Designing a nanobody against a DUF1330 protein

The target is a DUF1330 domain-containing protein from Actinomycetota.

Target sequence: MATLVVLSTPRVGEEEALQTYVQQVMPLLVGAGGTVVKRVGITDVVAGSPGPGFVFVMDFEKVTTIQDVFRSPAYAALIPVRDRGFERMEILITEDLPSTGG

Starting nanobody, numbered sequentially along the chain: QVQLAETGGGLVQPGGARTLSCAASESLSNLFFLGWYRQAPGKPRELVAEINRPDSTKYGDSLKGRFTISRDNAANTVNLQMNNLAPEDTALYYCNAKLLEGWELEDYWGQGTQVTVSS

The structures are models, and every binding effect is predicted from them rather than measured.

Problem: With the starting nanobody as the reference, what does Thr57Pro in CDR2 do?

Solution: It is predicted to destabilize the complex. Thr57 only grazes target Val12, and proline makes no lasting contact. Elsewhere, binder Glu50 and Leu100 lose hydrogen bonds to target Gly13 and Arg39, so proline's rigid backbone may disturb the fit indirectly.

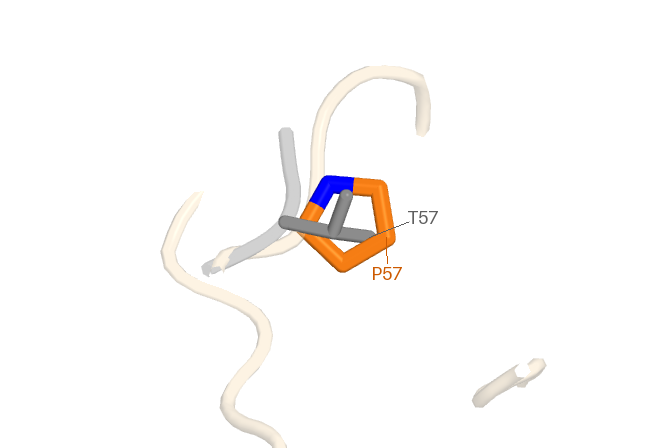
Thr57Pro, with the old binder laid onto the new pose, the old side chain gray and the new one orange; target residues, blue in other close-ups, are too distant to draw. These views use one predicted model apiece and draw its polar contacts as dashes; a bond that most other predictions lack is treated as absent in the text.

Problem: How does Trp103Leu in CDR3 fare?

Solution: This mutation is predicted to stabilize the complex, and it enters the reference. Tryptophan lies against Val22 and Met26 on a target helix. Leucine keeps Met26, packs against Gln23 and hydrogen-bonds to it through the binder backbone. The smaller side chain may let the loop settle closer.

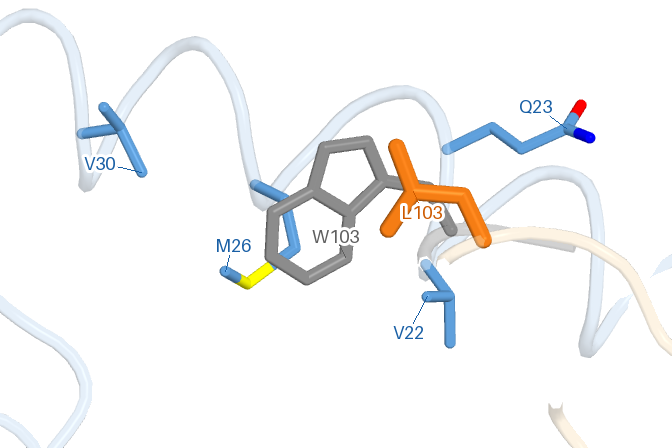
Trp103Leu with target Val22, Gln23, Met26 and Val30.

Problem: What follows from Asn52Asp in CDR2?

Solution: The prediction is a strongly destabilized complex. Asn52 hydrogen-bonds to the backbone of target Pro10 and rests on Val12, whereas aspartate hardly reaches either. It lacks the amide NH2 that can donate to a backbone carbonyl, and its charge probably sits poorly near target Glu87.

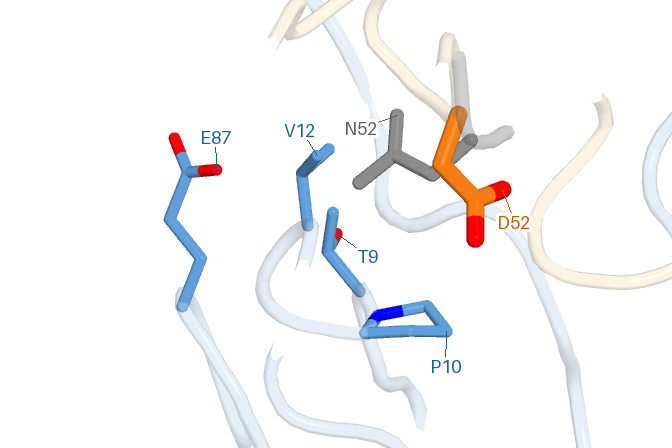
Asn52Asp with target Thr9, Pro10, Val12 and Glu87.

Problem: What is the effect of Phe33Ile in CDR1?

Solution: Isoleucine is predicted to destabilize the complex greatly. The phenylalanine spans target Pro10, Arg11, Val12, Glu15 and Leu18, while isoleucine misses Arg11 and Leu18. Hydrophobicity alone seems insufficient without the ring's breadth.

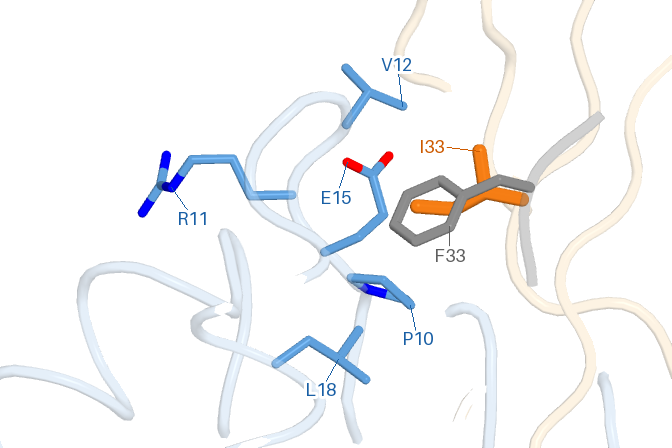
Phe33Ile with target Pro10, Arg11, Val12, Glu15 and Leu18.

Problem: How does Thr57Lys in CDR2 compare with the reference?

Solution: Predicted stability is essentially unchanged, and the reference keeps threonine. Both residues merely brush target Val12, so the added charge apparently finds no partner.

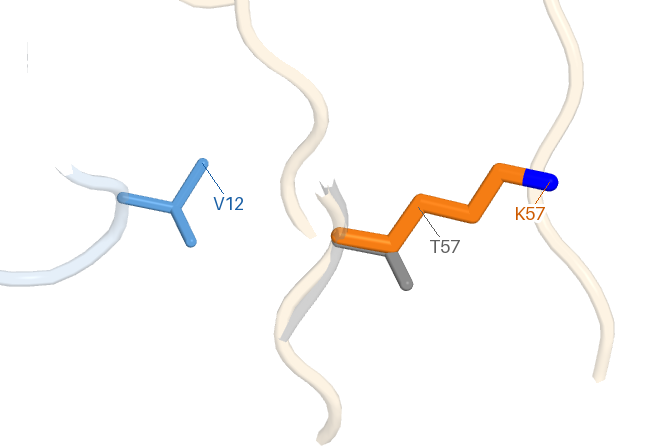
Thr57Lys with target Val12.

Problem: What happens when Phe33Pro in CDR1 accompanies Thr57Ser in CDR2?

Solution: Together they are predicted to destabilize the complex severely. The model cannot place this candidate reliably, so its contacts are unknown. Losing the ring that covers the target from Pro10 to Leu18 is a plausible cause, but neither mutation is tested alone.

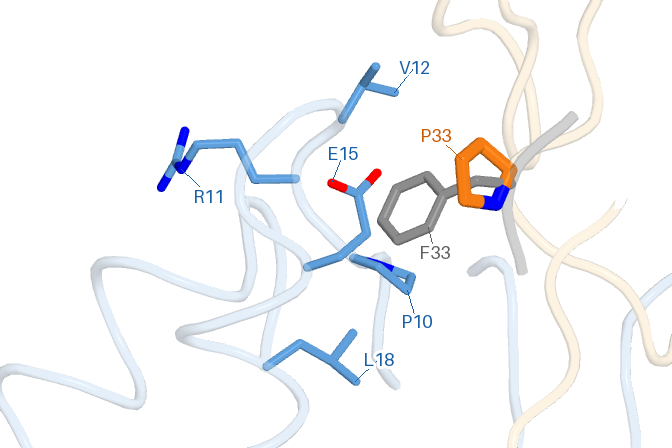
Phe33Pro with target Pro10, Arg11, Val12, Glu15 and Leu18.

Problem: What does Leu31Phe do in CDR1?

Solution: It is predicted to stabilize the complex and is carried forward. Either side chain only skims target Phe54, so direct contact does not explain the gain. The loops may shift: binder Ser29 now packs on target Thr43, and binder Arg53 leaves target Phe54 and hydrogen-bonds to the Thr43 backbone.

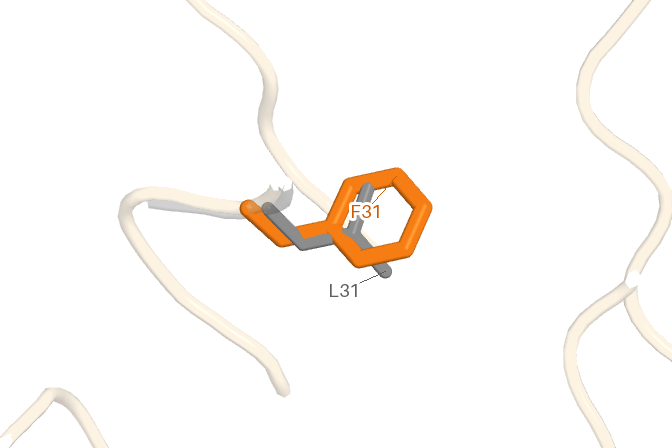
Leu31Phe, with no target residue near enough to draw.

Problem: How does the complex respond to Asn52Arg in CDR2?

Solution: A large destabilization is predicted, with no trustworthy pose to inspect. Asparagine fits against target Val12 and hydrogen-bonds to Pro10 and Glu87. Arginine could in principle pair with that glutamate, but it is probably too long for the space.

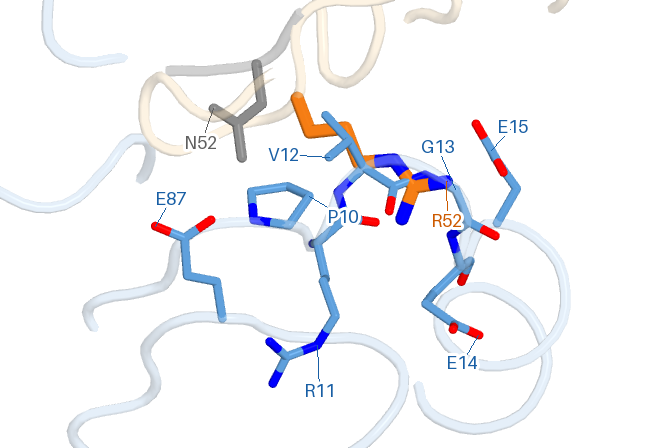
Asn52Arg laid onto the earlier design's pose, with target Pro10, Arg11, Val12, Gly13, Glu14, Glu15 and Glu87.

Problem: What comes of Ser29Gly in CDR1?

Solution: Glycine is predicted to destabilize the complex. Serine rests against target Thr43, while glycine makes only a faint contact with Phe54, and binder Arg53 loses its hydrogen bond to Thr43. Removing the side chain may loosen this edge of the interface.

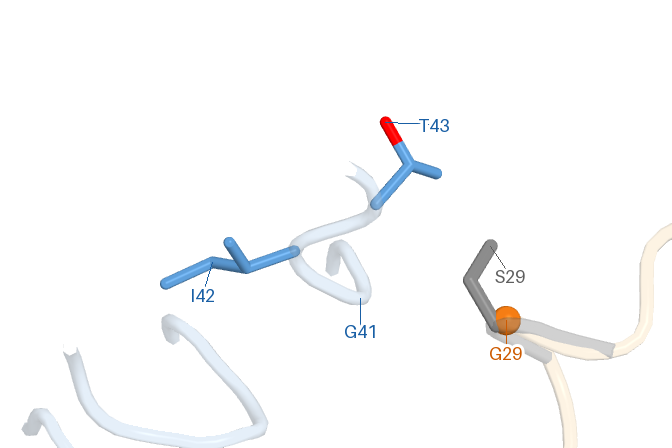
Ser29Gly with target Gly41, Ile42 and Thr43.

Problem: How does Leu105Phe in CDR3 fare?

Solution: This candidate is predicted to form a less stable complex. The ring keeps leucine's packing on target Glu15 and its backbone hydrogen bond to Gln19, and adds packing on Leu18 and Gln19. However, binder Asn52 and Glu104 lose hydrogen bonds to target Glu87 and Gln23, suggesting that the extra bulk displaces other contacts.

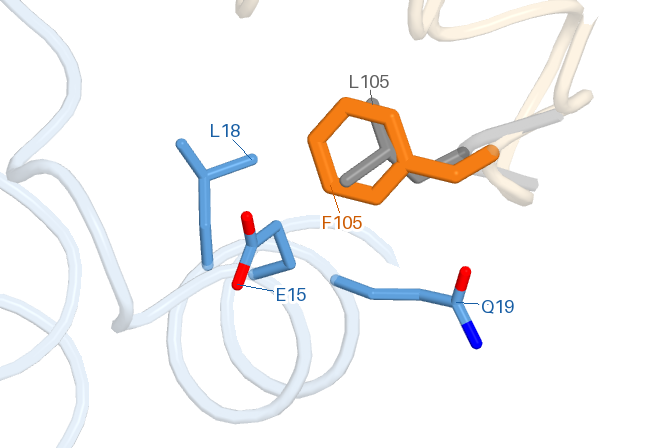
Leu105Phe with target Glu15, Leu18 and Gln19.

Problem: What does Leu103Asn in CDR3 change?

Solution: It leaves predicted stability about the same, so leucine stays. Asparagine still lies against target Gln23 and Met26. The backbone hydrogen bond to Gln23 disappears, perhaps offset by a new one from binder Gly102 to target Arg39. Modest size may matter more here than hydrophobicity.

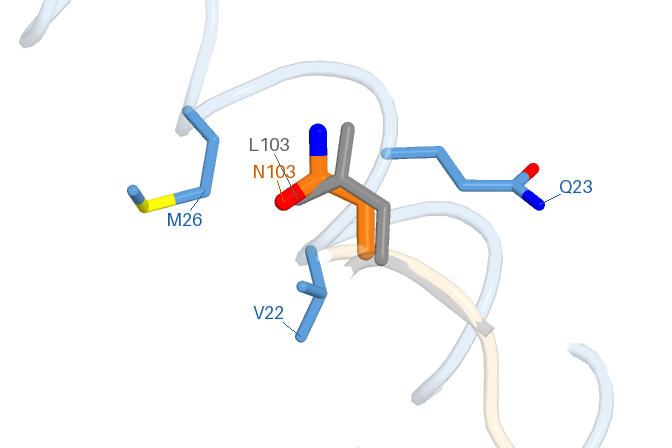
Leu103Asn with target Val22, Gln23 and Met26.

Problem: What is the effect of Leu105Ile in CDR3?

Solution: The swap is predicted to destabilize the complex sharply. Isoleucine retains the contacts with target Glu15 and Gln19 and reaches Leu18, though binder Ser29 and Arg53 lose their hold on target Thr43. Branching near the backbone may strain the loop, but the contacts do not account for so large a loss.

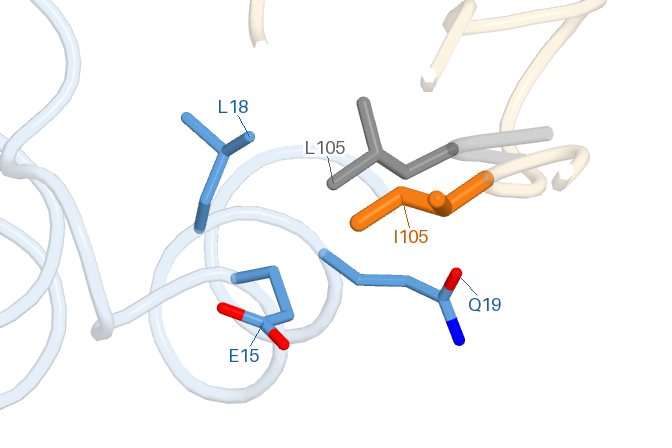
Leu105Ile with target Glu15, Leu18 and Gln19.

Problem: What follows from Ser56Arg in CDR2?

Solution: Arginine is predicted to destabilize the complex. It replaces serine's hydrogen bond to target Glu87 with packing and a salt bridge, while binder Asn52 loses its own bond to Glu87. The charge pair apparently does not make up for the polar network it disrupts.

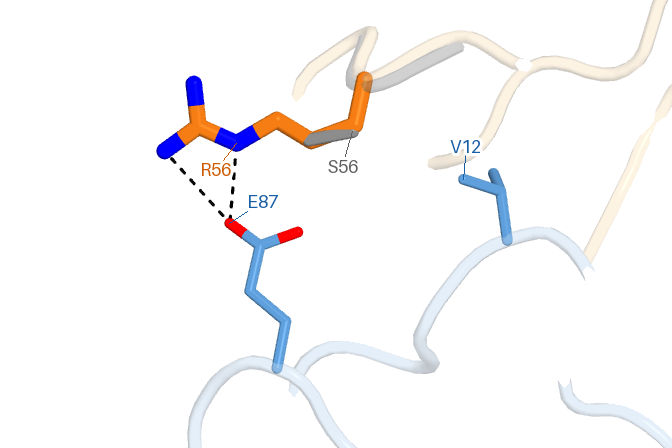
Ser56Arg with target Val12 and Glu87.

Problem: How do Arg53Ala in CDR2 and Glu104Thr in CDR3 perform together?

Solution: The pair is predicted to stabilize the complex, and both join the reference. Alanine gives up arginine's hydrogen bonds to the backbone of target Ile42 and Thr43, and threonine gives up glutamate's bond to target Gln23. Both new residues touch the target only lightly, while binder Leu103 gains packing on target Val22. Long charged side chains can be costly to immobilize and strip of water, but neither mutation can be credited separately.

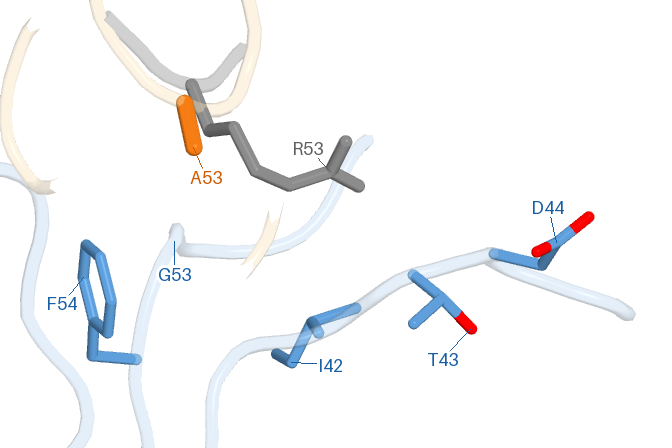
Arg53Ala with target Ile42, Thr43, Asp44, Gly53 and Phe54.

Problem: What does Glu50Leu do in CDR2?

Solution: The modelled complex is destabilized. Leucine packs on target Val12 and removes a like charge near Glu15, but it cannot keep glutamate's hydrogen bond to the Gly13 backbone. That bond seems to outweigh the repulsion.

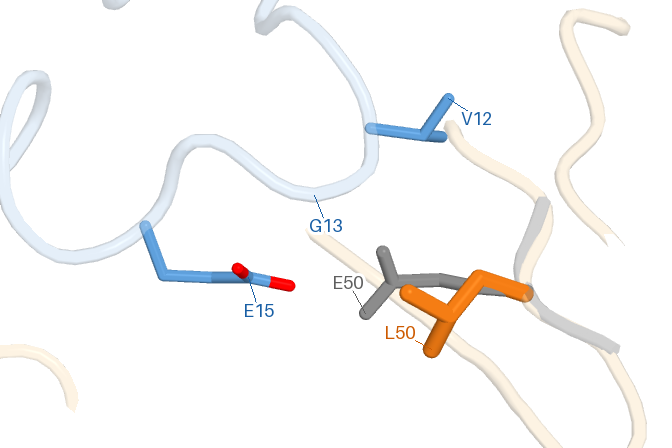
Glu50Leu with target Val12, Gly13 and Glu15.

Problem: How does Leu100His in CDR3 compare with the reference?

Solution: Histidine is predicted to destabilize the complex. Like leucine, it meets target Val22 and hydrogen-bonds through its backbone to Arg39, but binder Leu103 loses its packing on target Val22 and Gln23. The polar ring may suit this nonpolar spot less well and nudge the loop.

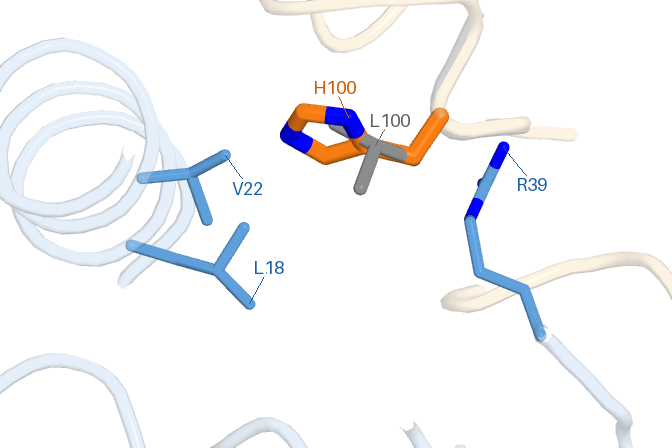
Leu100His with target Leu18, Val22 and Arg39.

Problem: What comes of Pro54Val in CDR2?

Solution: Valine is predicted to stabilize the complex and is kept. Both residues pack against Thr9 on a target strand, so the contacts offer no clear reason. A less constrained backbone may help.

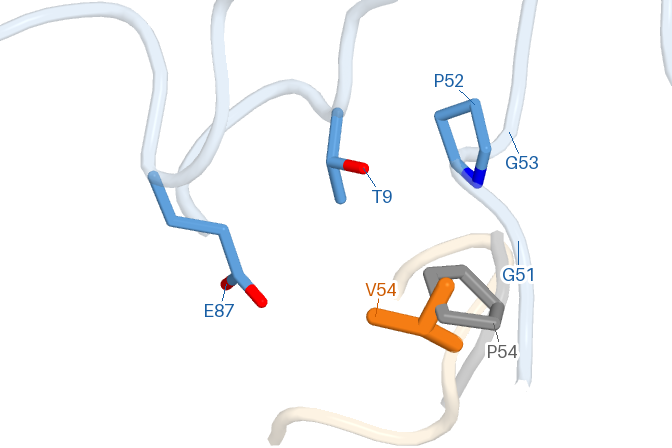
Pro54Val with target Thr9, Gly51, Pro52, Gly53 and Glu87.

The best design carries Leu31Phe, Arg53Ala, Pro54Val, Trp103Leu and Glu104Thr. Its interface is modelled with confidence, and the complex is predicted to be far more stable than the starting one.

Final sequence: QVQLAETGGGLVQPGGARTLSCAASESLSNFFFLGWYRQAPGKPRELVAEINAVDSTKYGDSLKGRFTISRDNAANTVNLQMNNLAPEDTALYYCNAKLLEGLTLEDYWGQGTQVTVSS

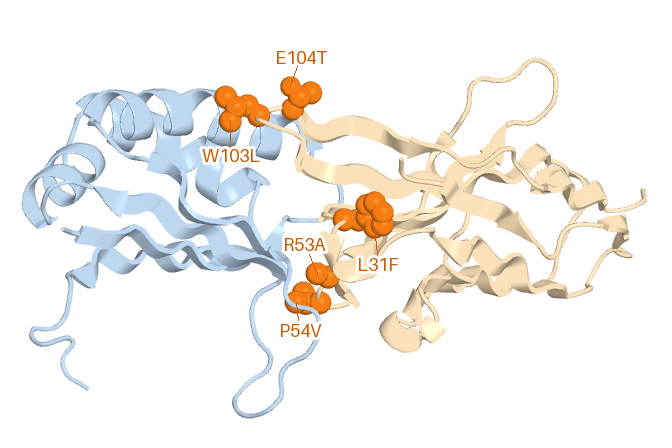
The final complex, with the target pale blue, the binder pale orange and the side chains that differ from the start as orange spheres.

The predictions favor a binder with a broad aromatic ring at position 33, covering target Pro10 through Val12, Glu15 and Leu18. Binder Phe32 packs alongside, though it is never varied. In CDR2 they favor precise hydrogen bonding: Glu50 to target Gly13, Asn52 to target Pro10 and Glu87, and Ser56 to target Glu87. Along the target helix, they prefer leucine at binder positions 100 and 105 and a medium-sized leucine or asparagine at 103. Toward the edges, they favor binder Ser29, Phe31 and Val54, with Ala53 and Thr104 supported only as a pair.

The changes they disfavor in the binder are shrinking the side chain at 29 or 33, leucine at 50, aspartate or arginine at 52, arginine at 56, proline at 57, histidine at 100, and phenylalanine or isoleucine at 105. On this target, extra packing or a new salt bridge is no assurance of a better predicted complex when existing hydrogen bonds are lost along the way.